Reading a nanobody's predicted fit to an NYN domain, one mutation at a time

The site considered here poses a mixed chemical problem. Part of it is greasy: a loop and the end of a helix offer alanine, leucine and phenylalanine side chains, with a proline further along the chain. Beside that lies a strongly polar stretch, where several arginines sit among a few acidic residues. A binder has to cover the first without burying charge badly, and answer the second without putting like charges together. The target is an NYN domain-containing protein from Actinomycetota, and the binder is a nanobody of 116 residues. The structures and the binding effects described below are all computed; they are plausible, but nothing here has been measured.

Target sequence: MRRVRVYVDGFNLYHGMKAQFGRAFHWLDLEALGRTLLRPGQRLDLVRYFTARVREHDAGRRRQVTYLEALHAFCALVETQEGRFQQKTCRCFACQATWTTYEEKETDVNLAVALVEDAALDRFDIALIVSADSDLCPAIRAVRRIRPGSKIIAIFPPKRHSDELKRTADAVYWLGRDKLRQSQLPPEVITPSGIKLTRPSYWG

Starting nanobody sequence: QVQLQESGGGLVQPGGSLRLSCAASGDTSTILKMGWYRQSPGKQRELVATITLYGNTNHVYSVKGRFTISRENAKNAWYLQMNSLKPEDTGVYYCHARLPGPRFSWGQGTQVTVSS

Predicted starting complex, target first:
């Protein structure tokens, strides 16, 4: 059985789904999705989900926490890695007004490092990269140098693509409605500690 | 069904070490992920560490570098090596198995007390 690992660029996927399908498919079972992308003779070993913490006290943050907990409770093969936000104070030079913004940091770096590290440690035969971020191309080239026999497949989220990734990966696949629709978590997920997590009404 | 039995808890001084063991019996071929949770008095049970069927480990931040989960498939067992123990590590430690469905199996718990 060929070993498959899936590397998910969380925000790239989220925004792709939002752009084409609105909020319909965000309650996503990443393990089920990974299984729909396998061919005969392939085994799903791990899904690595790279995201960043949404700003505290935001309804979006509460939905993110609920989703991550439900994902971990329901899925056996999903690991999350969160990047950090850097708070930045911005200033208008014309009027001197100030405001606070949050900038995602380290998510793409974490994915790239994880991919190259896993290749160096002989942890997959095939990597599926769910992202259209061409900044990942150097990591793919590094994997090819380290493990020339491995296969790297770019999985483009809805309404997302990268010509550079298409040229750099060994193959590409575009995510469509059917795979996203069939890969949804149950509306309610019970955690190991007995807590009931419900799909946010905002996502449905 | 899968039955789980913990062992190796006890009383230890701060900075000490313990090794927890979990033995699984029954339909052990159905186990997809193995782990340890802990529960301090008055708190909810919280994750400590997991290891997947394929050997990937995850440790929560508060125990990284001090605790190590491992497994021994031939014995249907997994372990938690706990080093540099702190009073805040005190609690009941439960081994945990994730089954298809999803379903879960829990051990009865073993007490770990870190006190001088």
């Amino acid at each position: 059985m060929r070993r498959v690992r899936v590397y998910v660029d969380g925000f790239n996927l989220y925004h792709g789904m939002k752009a084409q399908f609105g909020r319909a498919f965000h309650w996503l079972d990443l393990e089920a999705l990974g299984r729909t992308l396998l061919r005969p003779g392939q085994r799903l070993d791990l899904v690595r989900y790279f995201t960043a913490r949404v700003r505290e006290h935001d309804a979006g943050r509460r939905r993110q926490v609920t989703y991550l907990e439900a994902l971990h409770a329901f899925c056996a093969l999903v690991e999350t890695q969160e990047g950090r936000f850097q708070q930045k104070t911005c200033r208008c030079f014309a009027c001197q007004a100030t405001w606070t913004t949050y900038e995602e940091k380290e998510t793409d770096v974490n994915l790239a490092v994880a991919l190259v590290e896993d290749a160096a440690l002989d942890r997959f035969d095939i990597a599926l990269i769910v992202s259209a971020d061409s900044d990942l191309c150097p990591a793919i080239r590094a994997v090819r140098r380290i493990r020339p026999g491995s296969k790297i497949i770019a999985i483009f989220p809805p309404k997302r693509h990268s010509d550079e990734l298409k040229r750099t990966a060994d193959a590409v696949y575009w995510l469509g409605r059917d795979k996203l629709r069939q890969s949804q978590l149950p509306p309610e997920v019970i955690t190991p500690s007995g807590i009931k997590l419900t799909r946010p009404s905002y996502w449905g | 069904q899968v039955q789980l039995q913990e062992s190796g808890g006890g009383l230890v001084q701060p900075g000490g070490s313990l090794r927890l063991s979990c033995a699984a019996s029954g339909d052990t071929s159905t186990i997809l992920k193995m782990g340890w949770y802990r529960q301090s008095p008055g708190k909810q049970r919280e994750l400590v560490a997991t290891i997947t069927l394929y050997g990937n480990t995850n440790h929560v931040y508060s125990v990284k570098g001090r605790f190590t989960i491992s497994r021994e498939n031939a014995k249907n067992a997994w372990y938690l090596q706990m080093n540099s123990l702190k009073p805040e590590d005190t609690g009941v430690y439960y081994c945990h198995a994730r089954l298809p469905g999803p379903r879960f199996s829990w051990g009865q718990g073993t007490q770990v007390t870190v006190s001088s």

Residues are numbered sequentially along each chain, so the nanobody numbers do not follow an antibody scheme. In the starting model, the binder's Leu32 and Lys33 in CDR1 lie against the target's Ala76. In CDR2, Tyr54 contacts Arg43, Asp45 and Leu77, while Asn56 hydrogen-bonds to Arg5 and rests on Leu46. In CDR3, Arg98 hydrogen-bonds to the backbone of Ala73, Phe74 and Cys75, Pro102 covers Phe74, and His96 and Phe104 meet Pro192. The framework residues Tyr37 and Trp106 also touch that proline. This design is the first running best.

Trial 1 combines three mutations: Lys33 to Val in CDR1, and Thr52 to Ser and Tyr54 to Asn in CDR2. Predicted binding is weaker than for the running best, which stays in place. Lys33 had lain on Ala76, Thr52 had made slight contact with Ala76 and Leu77, and Tyr54 had covered Arg43, Asp45 and Leu77. The model cannot place the variant reliably, so its new contacts are unknown. Losing the broad tyrosine ring may contribute, but the three changes cannot be separated.

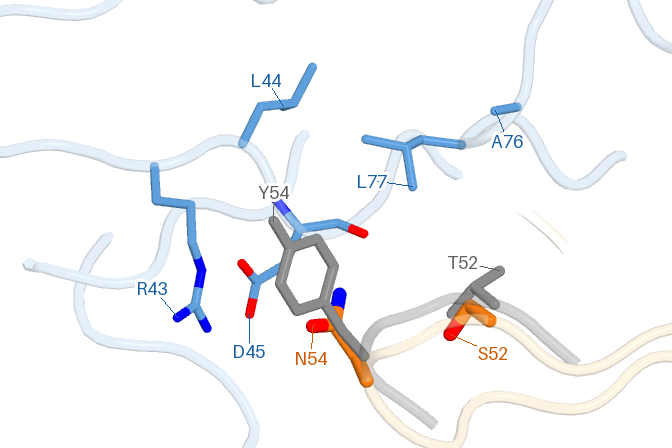
Tyr54 to Asn and Thr52 to Ser, laid onto the earlier design's pose, with the old side chains in gray, the new ones in orange and target residues including Arg43, Asp45, Ala76 and Leu77 in blue. Dashes in these pictures mark polar contacts in a single prediction; the text goes by what most predictions agree on, which may be fewer bonds.

Trial 2 brings together Tyr54 to Asn, Asn56 to Gly and, in CDR3, Arg98 to Tyr. Predicted affinity falls, and the starting design remains the running best. The mutations remove the side chains that had covered Leu77, hydrogen-bonded to Arg5 and bonded to the backbone of the 73–75 loop. No dependable placement emerges for the variant. Glycine has no side chain with which to replace asparagine's polar contact, which may be part of the cost, though the trial isolates none of the three.

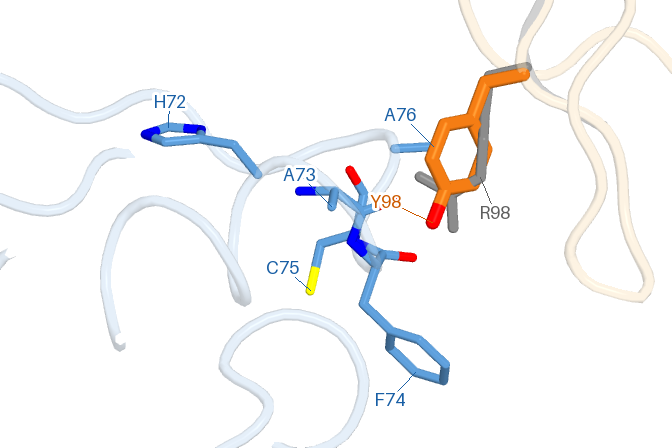
Arg98 to Tyr, laid onto the earlier design's pose, beside target residues His72, Ala73, Phe74, Cys75 and Ala76.

Trial 3 is a single mutation, Thr57 to Gln, near the end of CDR2. Predicted binding is essentially unchanged, and the running best is kept. Threonine only grazes the target's Glu79, and so does glutamine. The longer polar side chain apparently finds nothing new to hold.

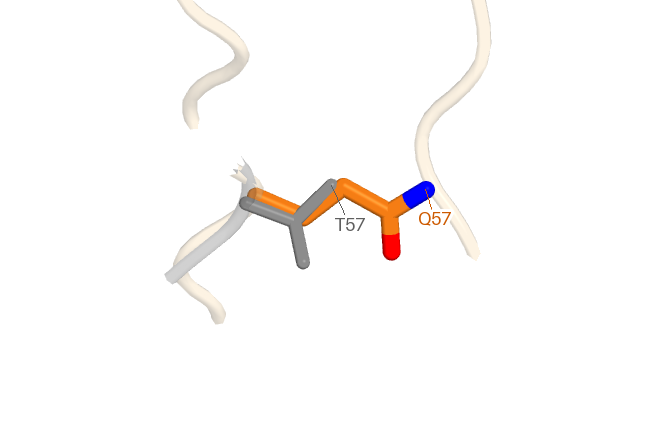
Thr57 to Gln in CDR2, with no target residue close enough to be drawn.

Trial 4 tests Tyr54 to Asp alone. The mutation is predicted to impair binding, so it is not carried forward. Tyrosine had spread over Arg43, Asp45 and Leu77; aspartate is small and charged, and the model finds no trustworthy pose for it. A plausible reason is that a negative charge suits neither Leu77 nor the acidic Asp45, even with Arg43 nearby.

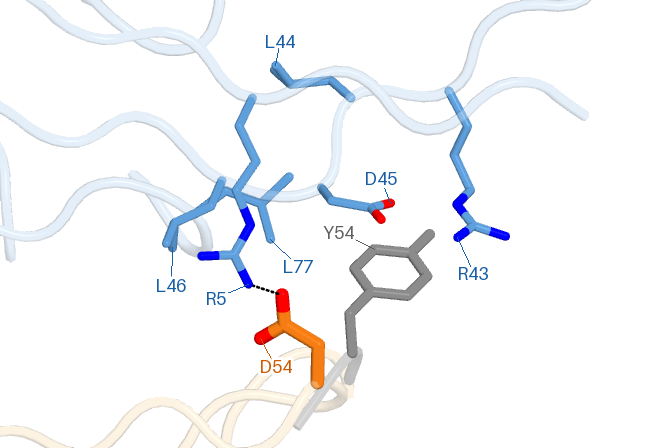
Tyr54 to Asp, shown with target residues Arg5, Arg43, Asp45, Leu46 and Leu77.

Trial 5 puts a larger aromatic at the same place, Tyr54 to Trp. Predicted binding is weaker here too, and the running best still has tyrosine. The new placement is uncertain, so the loss cannot be read from contacts. Since tryptophan is also aromatic, aromaticity alone seems not to be enough; its greater bulk may fit poorly between Arg43, Asp45 and Leu77.

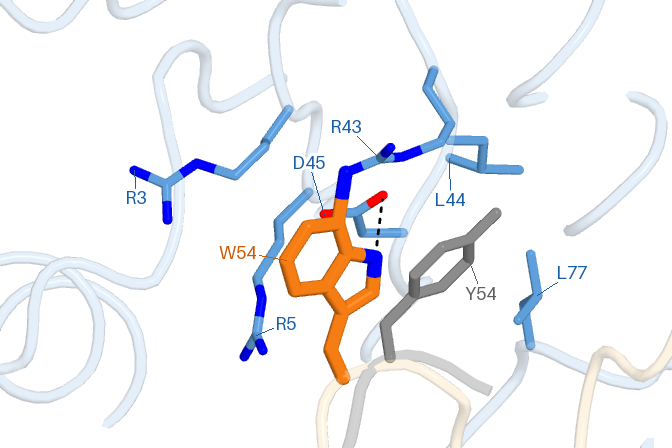
Tyr54 to Trp, shown with target residues Arg3, Arg5, Arg43, Asp45 and Leu77.

Trial 6 moves to CDR3 with Phe104 to Trp. Predicted affinity rises, and the variant becomes the running best. Phenylalanine had rested on Pro192; tryptophan keeps that contact and adds Thr191. Its larger aromatic surface probably covers more of this edge of the target.

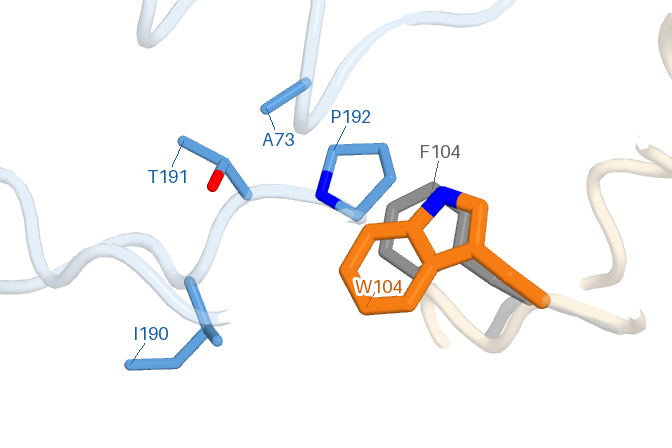
Phe104 to Trp, beside target residues Ala73, Ile190, Thr191 and Pro192.

Trial 7, built on that design, changes Asn56 to Asp in CDR2. Predicted binding is far stronger, and Asp56 joins Trp104 in the new running best. Asparagine had hydrogen-bonded to Arg5 and to the backbone of Asp45 while resting on Leu46. Aspartate stays on Leu46 and forms salt bridges with Arg5, Arg48 and Arg123. The likely reason is charge: a negative side chain now sits among three positive ones.

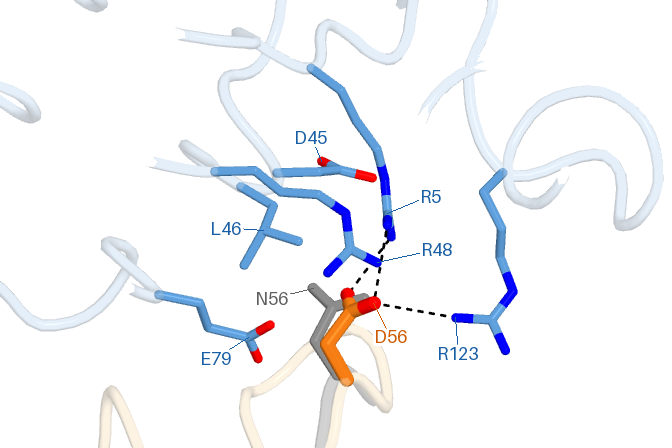
Asn56 to Asp, with target residues Arg5, Asp45, Leu46, Arg48, Glu79 and Arg123.

Trial 8 returns to position 57 with Thr57 to Ile. The predicted effect is again negligible, and threonine stays. Its slight touch on Glu79 disappears, and isoleucine makes no lasting contact of its own. That so little changes suggests this side chain carries little of the predicted binding.

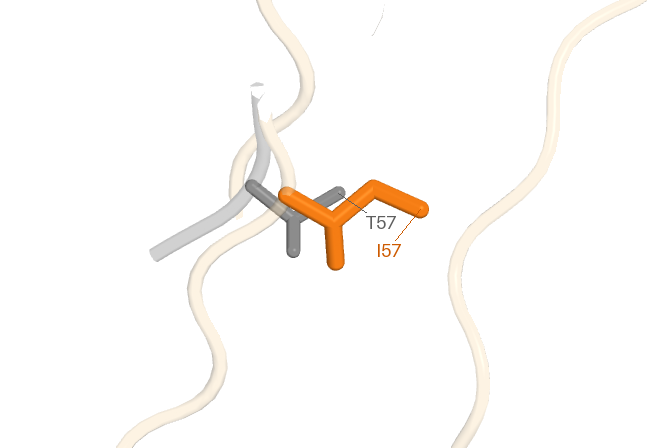
Thr57 to Ile in CDR2, with no target residue close enough to be drawn.

Trial 9 joins Tyr54 to His and Thr57 to Arg in CDR2 with Trp104 to Glu in CDR3. Predicted binding is far weaker, and the running best is unchanged. The old tryptophan had covered Ile190, Thr191 and Pro192, and the old tyrosine Arg43, Asp45 and Leu77. The model gives the variant no reliable position. Glutamate offers charge where the target presents mostly nonpolar surface, which may hurt, but the blame cannot be divided among the three.

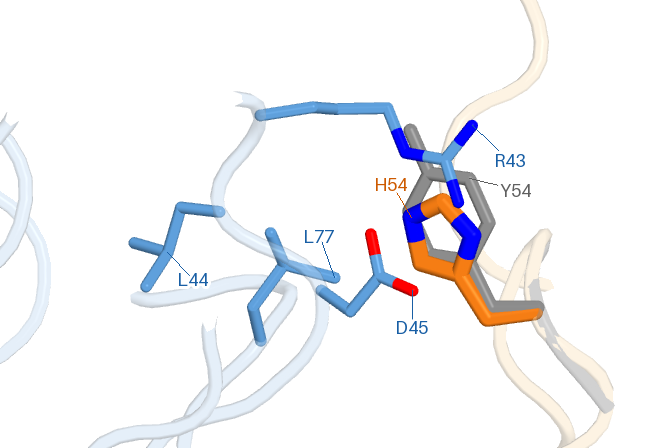
Tyr54 to His, laid onto the earlier design's pose, near target residues Arg43, Leu44, Asp45 and Leu77.

Trial 10 changes Pro102 to Lys in CDR3. The mutation is predicted to impair binding severely and is dropped. Lysine still lies on Phe74, as proline did, but the surroundings shift. Lys33 gains a salt bridge with Glu79, and the backbone of Tyr54 gains a hydrogen bond to Arg123. Against that, Tyr54 leaves Arg43, Arg98 loses its bond to the Cys75 backbone, and Asp56 comes near the like-charged Asp118. A charged side chain is perhaps a poor partner for Phe74, although the contacts do not fully account for so large a drop.

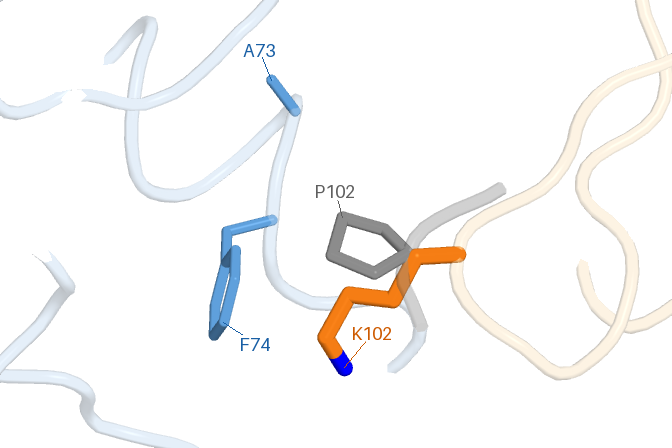
Pro102 to Lys, beside target residues Ala73 and Phe74.

Trial 11 combines Gly55 to Tyr and Thr57 to Gly in CDR2 with Arg98 to Leu in CDR3. Predicted affinity falls sharply, leaving the running best as it was. Gly55 had only brushed Arg123, and Thr57 only Glu79, whereas Arg98 had bonded to the backbone of Ala73, Phe74 and Cys75. The variant's pose is unreliable. Leucine cannot make those side-chain hydrogen bonds, a possible factor, but the added bulk at position 55 is tested at the same time.

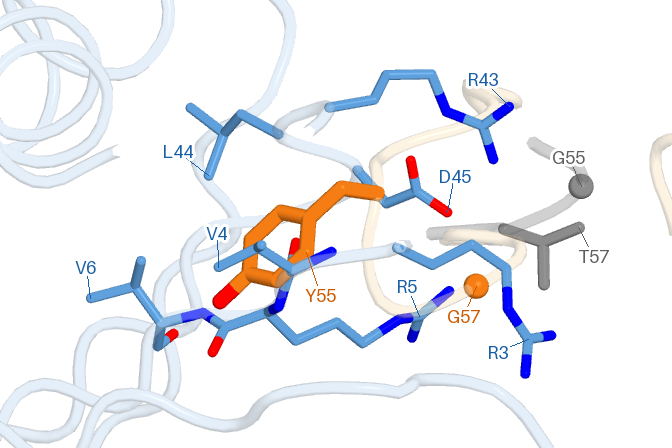
Gly55 to Tyr and Thr57 to Gly, laid onto the earlier design's pose, near target residues including Arg5, Arg43, Leu44 and Asp45.

Trial 12 tests Arg98 to Trp by itself. Predicted binding is about the same, so arginine is retained. That is surprising: the backbone hydrogen bonds and the packing on Phe74, Cys75 and Ala76 give way to light contact with His72 and Ala73. The listed contacts do not explain why the prediction holds steady.

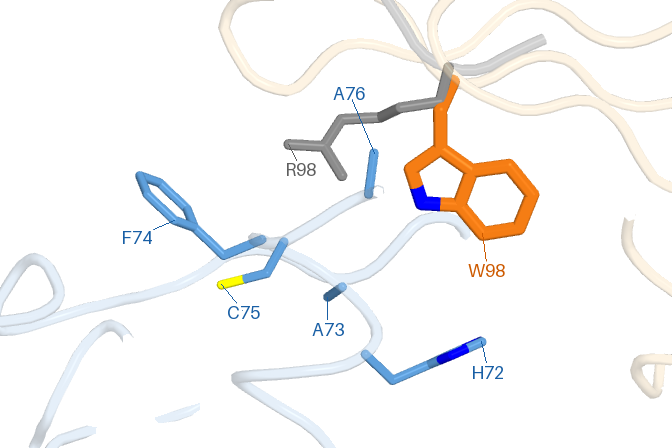
Arg98 to Trp, with target residues His72, Ala73, Phe74, Cys75 and Ala76.

Trial 13 makes two CDR3 mutations, Arg98 to Gln and Trp104 to His. Together they are predicted to improve binding, and both enter the running best. Gln98 keeps hydrogen bonds to the backbone of Ala73 and Phe74 and still rests on Ala76, while His104 keeps Pro192 but gives up Ile190 and Thr191. Glutamine may suit the loop by staying polar without arginine's charge, but the trial does not show which mutation helps.

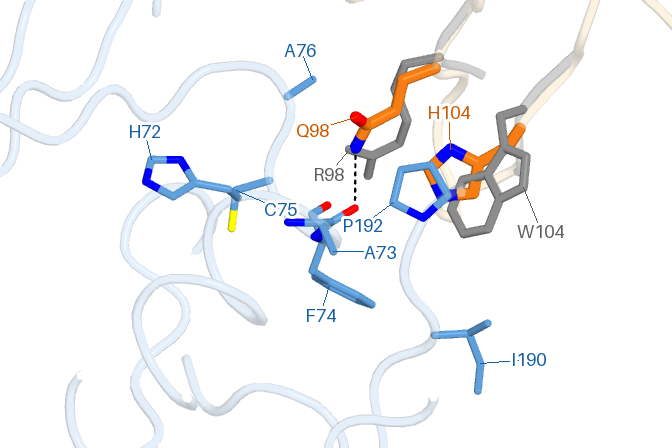
Arg98 to Gln and Trp104 to His, with target residues His72, Ala73, Phe74, Cys75, Ala76, Ile190 and Pro192.

Trial 14 shortens the new side chain, Gln98 to Asn. Predicted binding is weaker, and glutamine stays. Asparagine still lies on Ala76 but loses the hydrogen bonds to the backbone of Ala73 and Phe74. It carries the same amide group on a shorter chain, so reach is the probable difference.

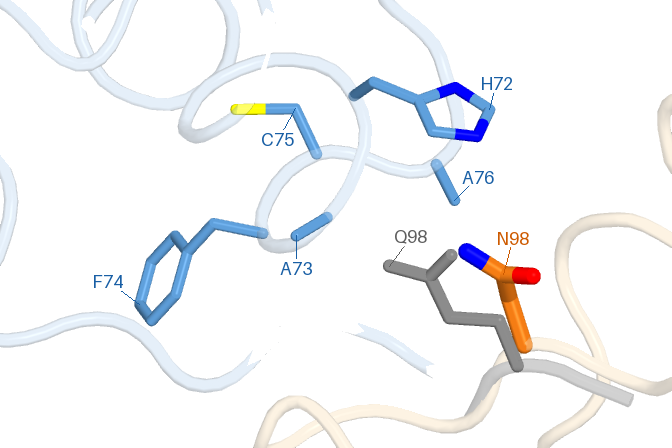
Gln98 to Asn, beside target residues His72, Ala73, Phe74, Cys75 and Ala76.

Trial 15 pairs Leu32 to Ile in CDR1 with Tyr54 to Thr in CDR2. Predicted affinity drops steeply, and neither mutation is kept. Leu32 had covered Ala76; Tyr54 had packed against Arg43, Asp45 and Leu77, with its backbone hydrogen-bonded to Arg123. No dependable pose replaces them. Threonine is much smaller than tyrosine and has no ring, which may matter more than the modest leucine-to-isoleucine change, but the pair is not separated.

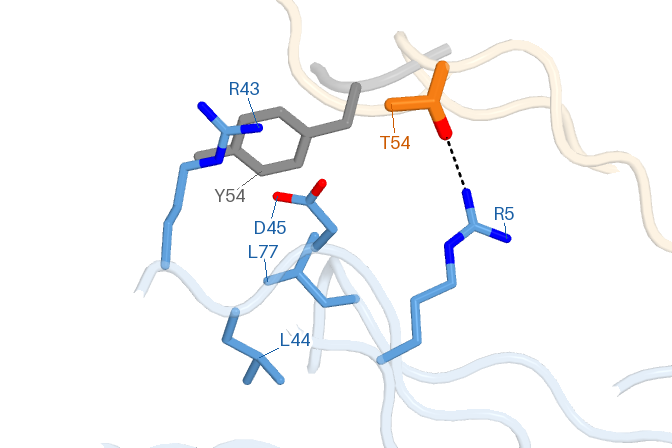
Tyr54 to Thr, near target residues Arg5, Arg43, Leu44, Asp45 and Leu77.

Trial 16 changes Asp56 to Ser. It is predicted to impair binding, and aspartate remains in the running best. Serine stays on Leu46 and gains a hydrogen bond to Glu79, but the salt bridges with Arg5 and Arg123 are gone, as is Gln98's bond to the Ala73 backbone. Losing the negative charge beside the arginines is the likeliest reason.

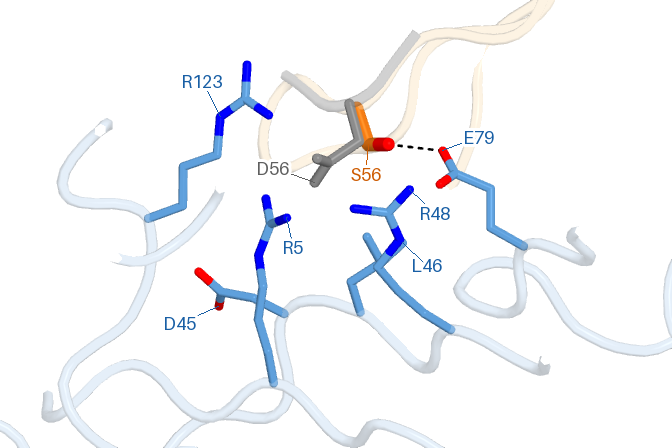
Asp56 to Ser, with target residues Arg5, Asp45, Leu46, Arg48, Glu79 and Arg123.

Trial 17 combines Thr28 to Val in CDR1 with Pro100 to Arg and Pro102 to Gly in CDR3. Predicted binding is stronger, and all three mutations are carried forward. Position 28 touches nothing on the target before or after. Arg100 comes near Arg35, a like charge that offers no obvious benefit, and Gly102 makes only light contact with Ala73 and Phe74. Gln98 gains a hydrogen bond to the His72 backbone, which may help, but the contacts do not show which mutation is responsible.

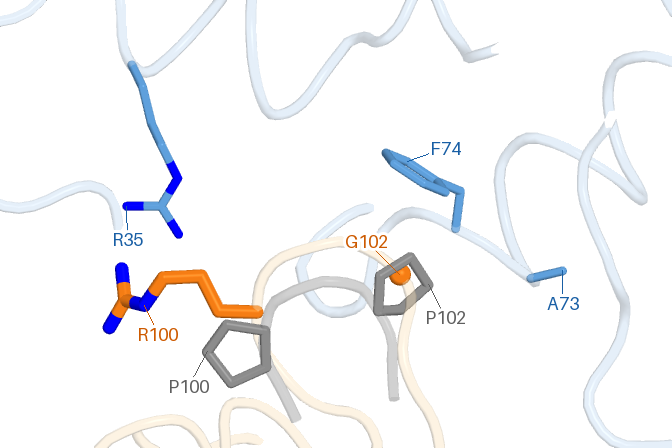
Pro102 to Gly and Pro100 to Arg, shown with target residues Arg35, Ala73 and Phe74.

The design from Trial 17 is the overall best, with predicted binding far stronger than that of the starting nanobody.

Final nanobody sequence: QVQLQESGGGLVQPGGSLRLSCAASGDVSTILKMGWYRQSPGKQRELVATITLYGDTNHVYSVKGRFTISRENAKNAWYLQMNSLKPEDTGVYYCHAQLRGGRHSWGQGTQVTVSS

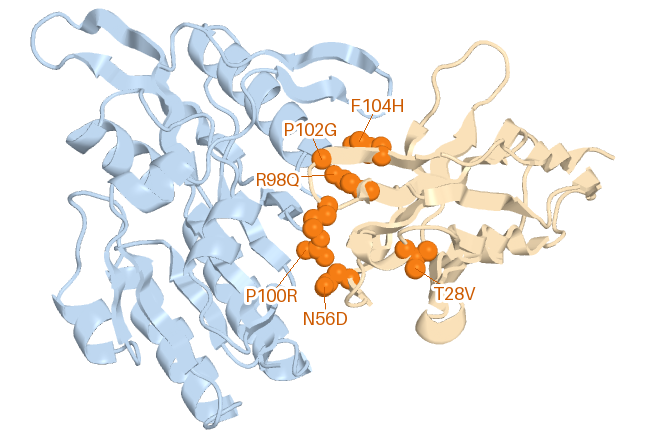
The whole final complex, with the target in pale blue, the binder in pale orange and the side chains that differ from the start as orange spheres.

What this target wants, as far as the predictions go, is a binder that treats its two surfaces differently. At position 56, they favor a negative side chain: aspartate answers Arg5 and Arg123 in the final model, and both asparagine and serine do less well. At position 54 they favor tyrosine, over Arg43, Asp45 and Leu77. Aspartate and tryptophan each weaken the prediction alone, and asparagine, histidine and threonine appear only in weaker combinations.

Position 98 favors a polar side chain long enough to reach the backbone around residues 72 to 74. Glutamine does this and asparagine falls short, though tryptophan's neutral result in place of arginine warns against treating those bonds as the whole story. Position 104 favors an aromatic against Pro192. Tryptophan improves on phenylalanine by itself, while histidine's merit is known only alongside Gln98. Leu32 and Lys33 stay on Ala76 in the final model, but their replacements were tried only in combinations.

The predictions advise against lysine at position 102, near Phe74, and give reason for caution about glutamate at 104, which was tested only with other changes. Glycine at 102 and arginine at 100 belong to a favorable combination, so neither is proven helpful alone. Position 57 offers little to gain: glutamine and isoleucine both leave the prediction where it was.